Interviewer: The target is a bacterial EthD domain-containing protein.

Target sequence: MTEVKGFKHVGLLTKKKDQSFDDFVEHWKEIHTAITLKLPGLRAYVLNPIDRRVYPDSPIDGFSELWFDSLEDAVAAFDSPIGKAAFIDVPNFVDTVAVTYVTEIKKL

Starting nanobody, numbered sequentially along the chain: EVQLVESGGGVVQPGGSLRLSCAASGFSLFFNFNYWYRQAAGIERELIAAIRRDGLTSYVDSVKGRFTISRDNSENTMYLQMNSLRAEDTGLYYCARSNIWSTDEPDPEDMLSWGQGTLVTVSS

The predicted pose of the binder on its target:
């Protein structure tokens, strides 16, 4: 019945080269999130800034997780005025984002 | 099978217009960052236009105001409307797609797939 509740947009992020990691996280957490939380059909939003204690040379600085009920709902969200505003903000704190979609399989 | 197939190239006089199509199969254009590149003889491919998932577009300065990139999600096809064509627009035109967005110009090595190209010749 709810296997589609695990439909998720994932963005793998690198910060801007001249931005500190703390400033990257602050912009993401406060400014970008304020826009993204308004996306129509968004069910959950999780920010994952990386922890470099184990892998100091990780090629990413963080990844985002955005849950939707379906592919169609994700399409509508990113095509909305809010979706456009969110994409306009991305270059303010992100150098690159690689996007993928996943089906979440929760074991616990 | 993933494919991008360009069409619509041809011979046109300076000042003329052409509309290129890029038909996608095996994947949805919507979930990609989509690009047109062109390659003139003896030159590296150059990015000329991009369209994001949300419909935002960008262009290299030499084509701004003359070229328009667009996408029809129901037809899974991307277009390049080329107006006011000039001799320097002659070249092989490729469509490409990536799941990676970058602040700077996208790296051609990051493209997931390329079309075979369609030739545009602007000559009197």
């Amino acid at each position: 019945m709810t296997e589609v509740k695990g439909f998720k947009h994932v963005g793998l992020l690198t910060k801007k080269k001249d931005q500190s990691f703390d400033d990257f996280v602050e912009h993401w957490k406060e400014i970008h999130t304020a826009i993204t939380l308004k996306l129509p059909g968004l069910r959950a939003y999780v920010l994952n800034p990386i922890d470099r204690r184990v892998y100091p040379d990780s090629p990413i600085d963080g990844f985002s997780e955005l849950w939707f009920d379906s592919l169609e709902d994700a399409v509508a969200a990113f095509d909305s005025p809010i979706g456009k505003a969110a994409f306009i903000d991305v270059p303010n704190f992100v150098d690159t984002v690689a996007v993928t979609y996943v089906t979440e399989i929760k074991k616990l | 099978e993933v494919q991008l197939v360009e069409s619509g190239g041809g011979v046109v006089q300076p000042g003329g217009s052409l509309r290129l199509s890029c038909a996608a199969s095996g994947f949805s254009l919507f979930f990609n960052f989509n690009y047109w590149y062109r390659q003139a003889a003896g030159i590296e491919r150059e990015l000329i236009a991009a369209i994001r998932r949300d419909g935002l577009t960008s262009y290299v300065d030499s084509v701004k105001g003359r070229f328009t990139i667009s996408r029809d999600n129901s037809e899974n096809t991307m277009y390049l409307q080329m107006n006011s064509l000039r001799a320097e627009d002659t070249g092989l035109y490729y469509c490409a797609r990536s799941n990676i967005w970058s602040t700077d110009e996208p790296d051609p090595e990051d493209m997931l797939s390329w079309g075979q190209g369609t030739l545009v010749t602007v000559s009197s």

Designer: The structures and binding outcomes here are all predictions, with no measurements behind them.

Interviewer: Would the nanobody mutation F30W tighten or loosen the grip on the target?

Designer: Neither, according to the prediction. F30, in the binder's CDR1, rests against target V75. Tryptophan keeps that contact and also reaches target D79, with no evident benefit. Either large aromatic seems to serve, and the starting design remains the parent.

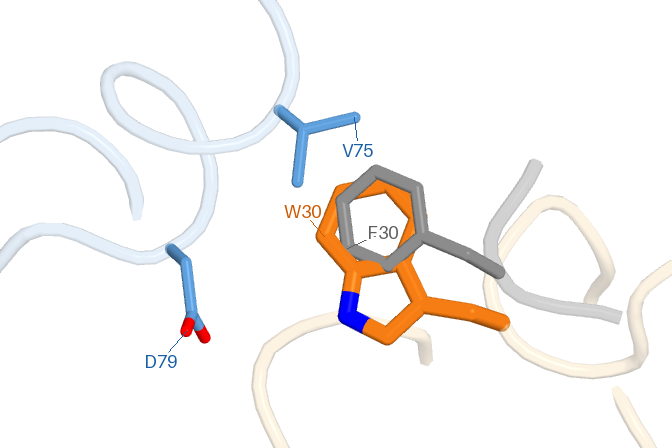
F30W beside target V75 and D79, with the old side chain gray, the new one orange and target residues blue. The close-ups each come from a single predicted structure, whose polar contacts are dashed; only those that persist from model to model count as bonds in the text.

Interviewer: Is it true that N99F would leave binding unaffected?

Designer: No, predicted binding drops. N99, in CDR3, pairs backbone to backbone with target strand residue V99 and makes another hydrogen bond to that residue's main chain. A phenylalanine side chain cannot offer such a bond, though the model gives it no reliable placement, so the cause is uncertain. N99 stays.

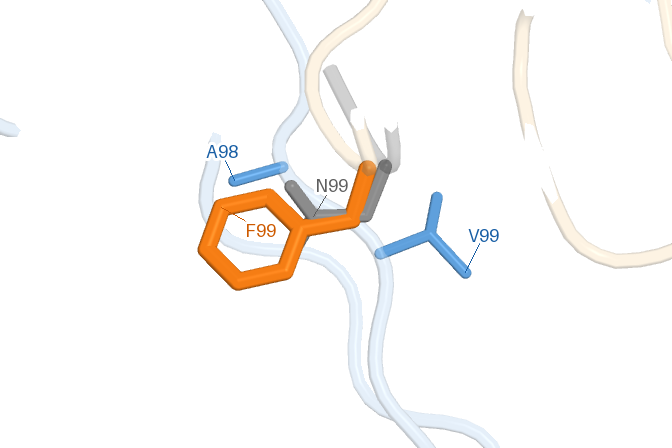
N99F with target A98 and V99.

Interviewer: Should I expect T103R to boost binding?

Designer: Yes, a boost is predicted. Threonine hydrogen-bonds to the backbone of target V94 and D95. Arginine keeps the main-chain pairing with D95, bonds to the backbone of target P91 and lies against target K16 and D95, while binder W101 gains contact with V94. The longer reach apparently outweighs having K16's positive charge nearby. This design becomes the parent.

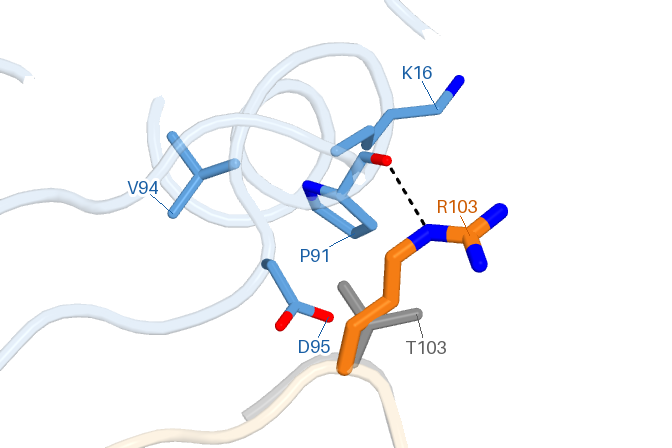
T103R among target K16, P91, V94 and D95.

Interviewer: Would D54G strengthen or weaken the hold?

Designer: Strengthen it greatly, in the model. The CDR2 aspartate sits against target F87, whereas glycine only grazes target F78, D79 and K84. The gains come elsewhere: binder L56 now meets target F87 and I88, and binder F31 reaches target F7. Removing a charge from beside a hydrophobic surface probably lets the loop settle closer. D54G is carried forward.

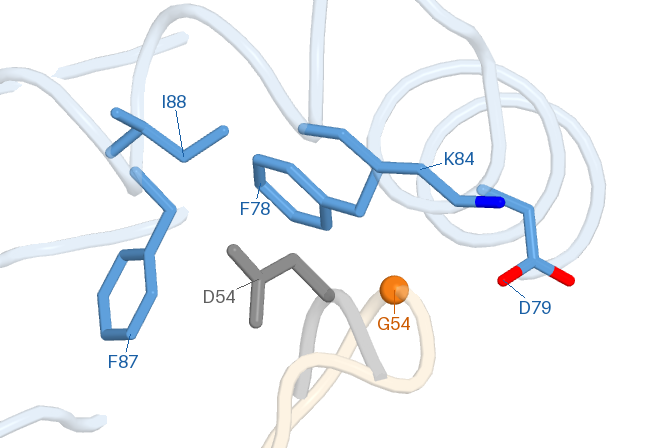
D54G with target F78, D79, K84, F87 and I88.

Interviewer: Would binding be unaffected by F30H?

Designer: No, it is expected to fall. In this parent, F30 touches target V75, F78 and D79. Histidine keeps V75 and hydrogen-bonds to D79 but gives up F78, and binder F31 loses target F7 and Y101. A polar bond seems a poor trade for a larger, greasier ring on this helix, so F30 stays.

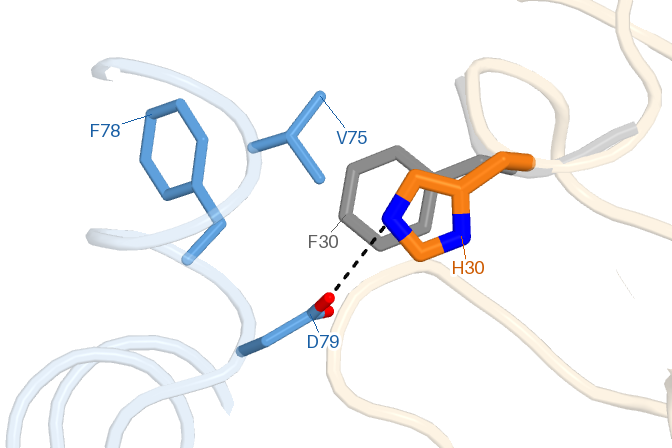
F30H beside target V75, F78 and D79.

Interviewer: Should I expect a gain from F31A?

Designer: Yes, the prediction is for stronger binding. Phenylalanine contacts target F7, L71, V75 and Y101, and alanine merely brushes the last three. However, binder G54 gains a backbone hydrogen bond with target F78, and binder framework residue R71 forms a salt bridge with target D79. Binder R53 settles against target H9, though it loses a hydrogen bond to Y101. The bulky ring may have been holding neighboring parts of the interface apart. F31A joins the parent.

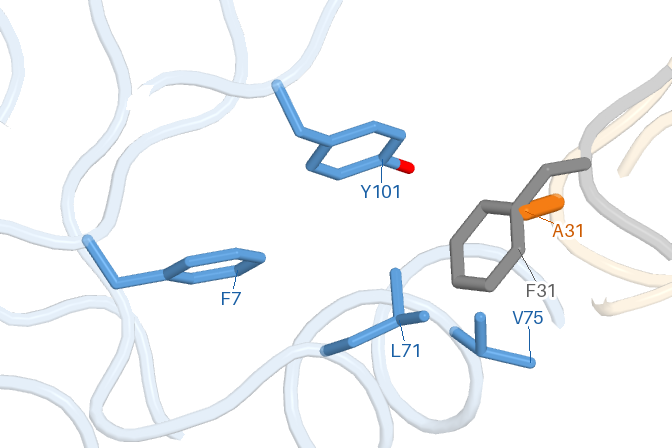
F31A with target F7, L71, V75 and Y101.

Interviewer: Would S102D tighten or loosen the grip?

Designer: Loosen it, by prediction. Serine makes only glancing contact with target D95 and T96. Aspartate leans on T96 but puts a negative charge near D95. Repulsion may contribute, as may the extra size beside this strand. The parent keeps S102.

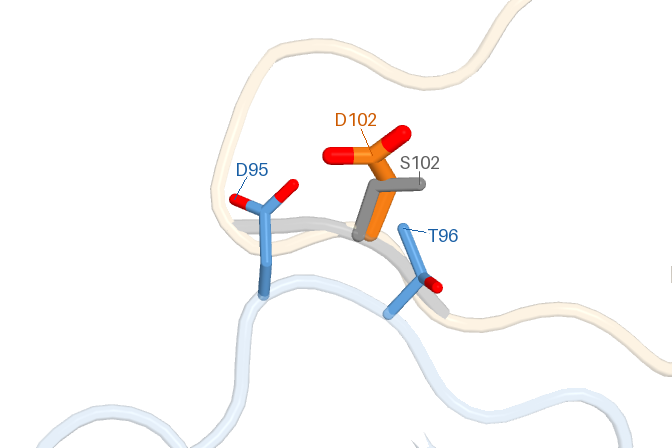
S102D next to target D95 and T96.

Interviewer: Is it true that W101L would make no difference?

Designer: No, computed binding drops sharply. The binder's tryptophan spans a hydrophobic patch of target F87, V90, P91, V94 and V97. Leucine keeps the backbone bond to V97 but covers only F87 and V97, and the salt bridge from binder R71 to target D79 disappears. Being hydrophobic seems insufficient without the ring's breadth. W101 stays.

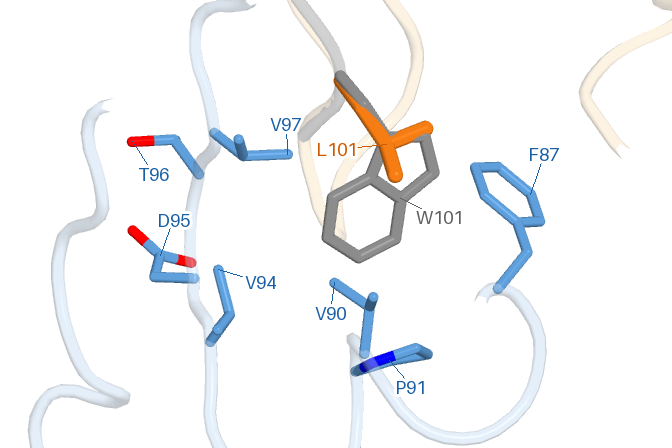
W101L with target residues including F87, V90, P91, V94 and V97.

Interviewer: Should I expect A31M to improve binding?

Designer: No, expect a decline. Methionine presses on target L71, V75 and Y101, which alanine hardly reaches, and on target F78. Meanwhile binder R53 loses target F87, binder G54 loses its bond to F78, and binder R71 loses its salt bridge. As with phenylalanine, bulk here appears to buy local contact at the neighbors' expense. Alanine is retained.

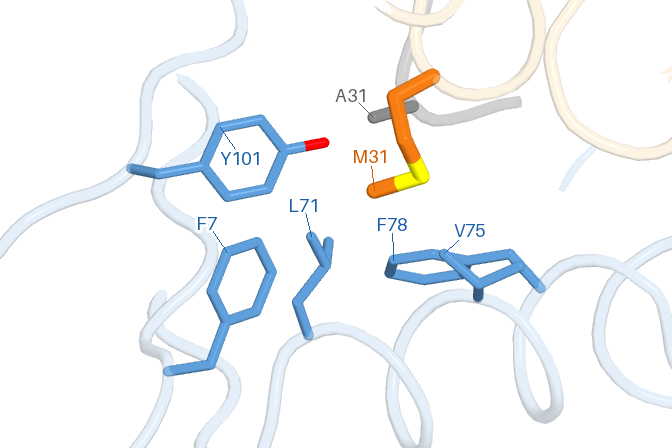
A31M among target F7, L71, V75, F78 and Y101.

Interviewer: Would W101G make the hold firmer or weaker?

Designer: Far weaker, the model says. The backbone bond with target V97 survives, but all the side-chain packing on target F87, V90, P91, V94 and V97 is gone. Main-chain pairing apparently cannot make up for an uncovered patch, and glycine may also make the loop floppier. The parent is unchanged.

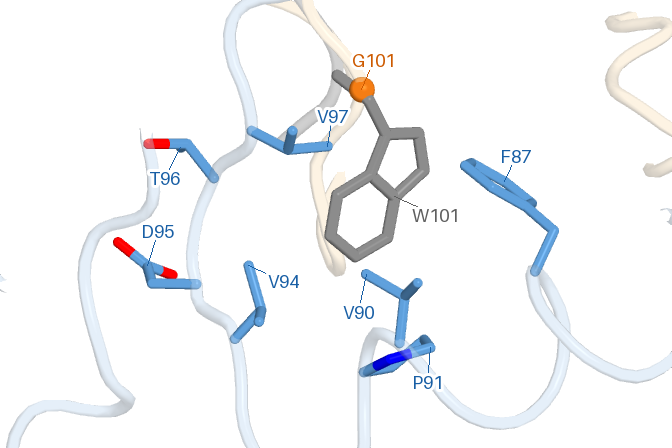
W101G with target residues including F87, V90, P91, V94 and V97.

Interviewer: Would S102I leave binding as it is?

Designer: No, predicted binding falls. Isoleucine rests on target T96, which serine only skims. Binder R103 gains a salt bridge with target D95 and trades packing on target V94 for a bond to its backbone, while binder D104 no longer sits near D95's like charge. Much of that looks favorable, so the contacts do not explain the decline. Serine stays.

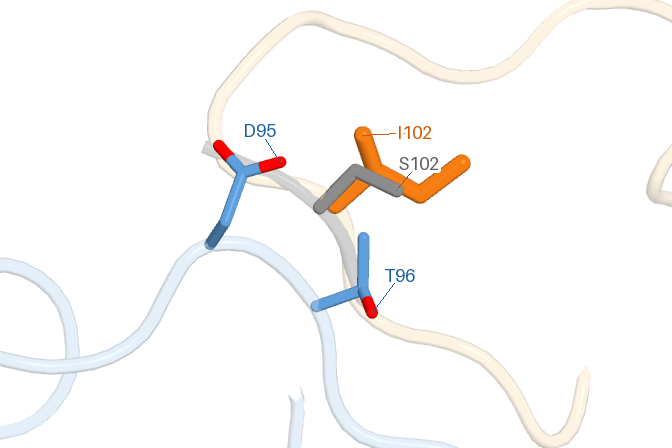
S102I next to target D95 and T96.

Interviewer: Is a boost likely from W101V?

Designer: No, expect a steep decline. Valine keeps the backbone bond to target V97, but of the patch that tryptophan covers, it reaches only target F87. Binder F30 also loses target D79. A short, branched side chain presumably cannot span this surface, so the parent keeps tryptophan.

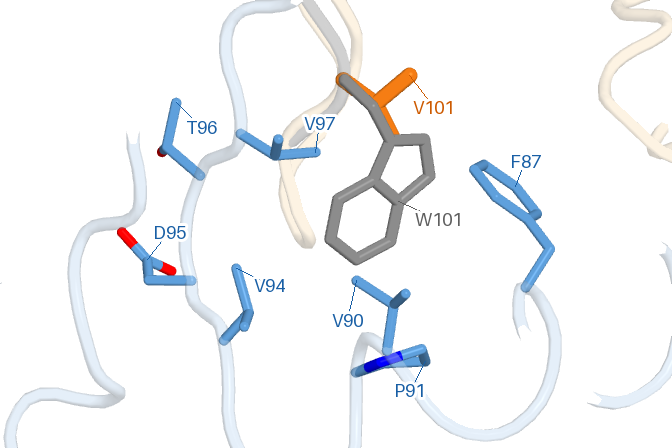
W101V with target residues including F87, V90, P91, V94 and V97.

Interviewer: Would R53M tighten or loosen the grip?

Designer: The prediction is a looser grip. This CDR2 arginine lies against target H9, F78 and F87 and hydrogen-bonds to H9. Methionine preserves the contacts with both phenylalanines but loses H9 entirely, and binder F30 slips off target D79. That suggests arginine's polar tip matters along with its hydrocarbon stem. R53 stays.

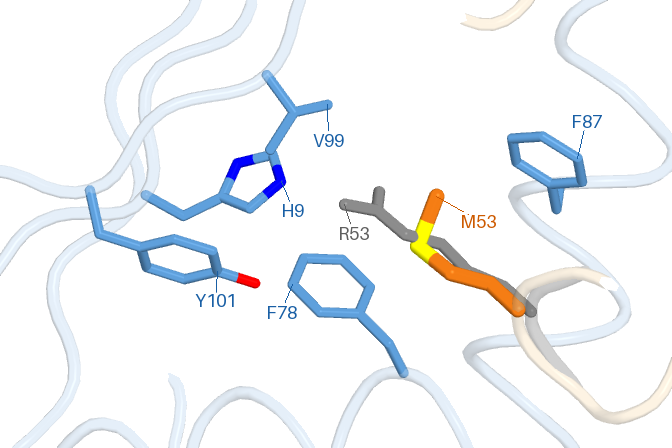
R53M with target H9, F78, F87, V99 and Y101.

Interviewer: Is it true that F33A would leave binding unaffected?

Designer: No, a large drop is predicted. Binder F33 bridges target F87, on a helix, and target V99, on a strand, while alanine makes no lasting contact. Binder R52 also loses F87, and the links from binder G54 and R71 to target F78 and D79 break. The ring probably both covers hydrophobic surface and supports the surrounding fit, and it stays in the parent.

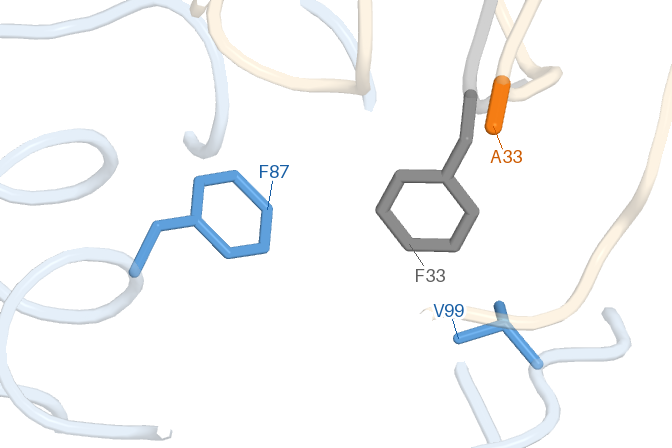
F33A with target F87 and V99.

Interviewer: Should I expect L56S to boost binding?

Designer: No, expect it to be much weaker. Leucine nestles against K84, F87 and I88 on a target helix, whereas serine scarcely reaches F87. Binder F30, G54 and R103 also lose interactions with target D79, F78 and V94, respectively. A small polar group seems ill suited to this largely nonpolar surface. L56 is kept.

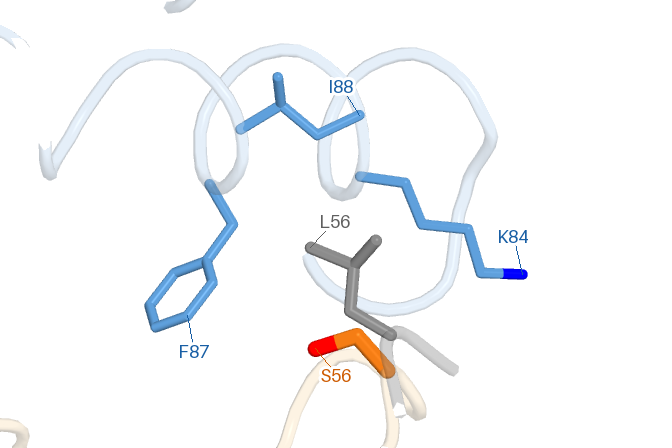
L56S beside target K84, F87 and I88.

Interviewer: Would S28A strengthen or weaken the hold?

Designer: Weaken it, in the prediction. Serine lightly touches target L71 and V75. Alanine grazes only L71, and binder F30 loses target D79. The hydroxyl might help shape CDR1, but such faint contacts leave the cause unclear. S28 stays.

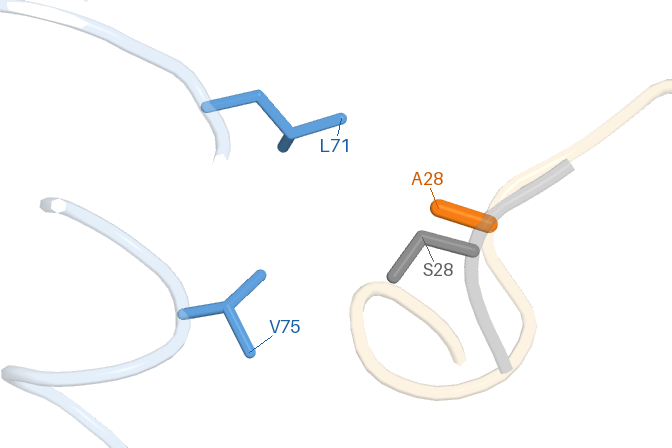
S28A near target L71 and V75.

Interviewer: Would binding be the same with N99Y?

Designer: No, modelled binding declines. Tyrosine keeps the main-chain pairing with target V99 and adds contact with target A98, but lacks asparagine's additional bond to the V99 backbone. The salt bridge from binder R71 to target D79 also goes. Together with N99F, this suggests a compact polar side chain suits the strand better than an aromatic one. N99 stays.

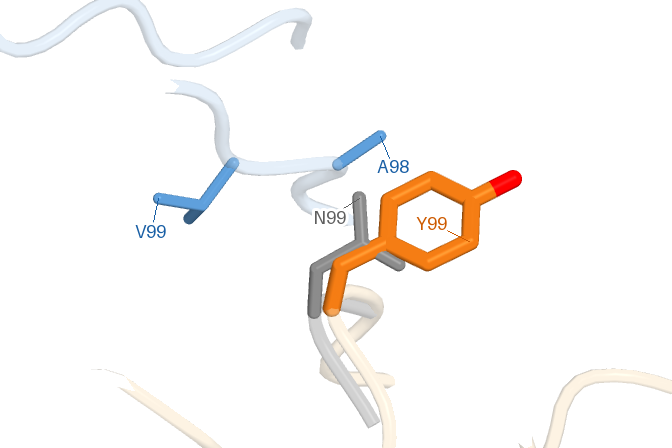
N99Y with target A98 and V99.

Interviewer: Which design comes out best overall?

Designer: The one carrying F31A/D54G/T103R, which is predicted to bind far better than the starting nanobody and has a confidently modelled interface.

Its sequence is: EVQLVESGGGVVQPGGSLRLSCAASGFSLFANFNYWYRQAAGIERELIAAIRRGGLTSYVDSVKGRFTISRDNSENTMYLQMNSLRAEDTGLYYCARSNIWSRDEPDPEDMLSWGQGTLVTVSS

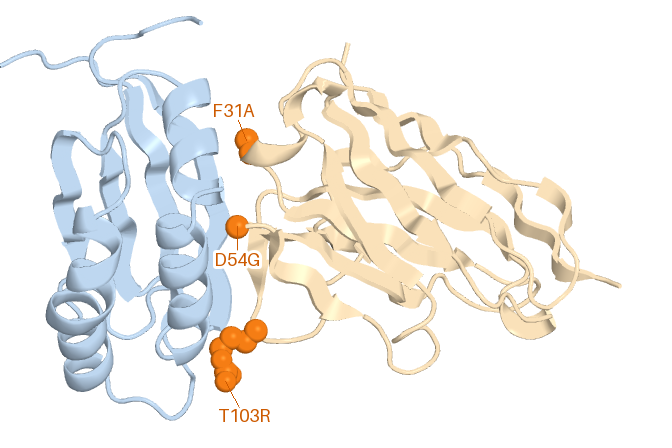
The whole final complex, with the target pale blue, the binder pale orange and the side chains changed by F31A/D54G/T103R as orange spheres.

Interviewer: So what does this target want from a binder?

Designer: The predictions favor hydrophobic coverage around target F87. On the binder, that means a broad tryptophan at 101, a phenylalanine at 33 reaching across to target V99, and a leucine at 56 against the helix. Shrinking any of these brings the largest predicted losses. A large aromatic at binder position 30 covers target V75.

Around that core, they favor well-placed polar groups: binder N99 bonding to the target's strand backbone, binder R53 to target H9, binder R103 to the backbone of target P91, and binder R71 pairing with target D79.

They also favor small binder residues in several places: alanine at 31, glycine at 54, and serine at 28 and 102. They argue against bulk at 31, aromatics at 99, histidine at 30, aspartate at 54, and either aspartate or isoleucine at 102. In these models, a side chain that touches more of the target can still make a poorer design, so each mutation is best judged by what happens across the whole interface.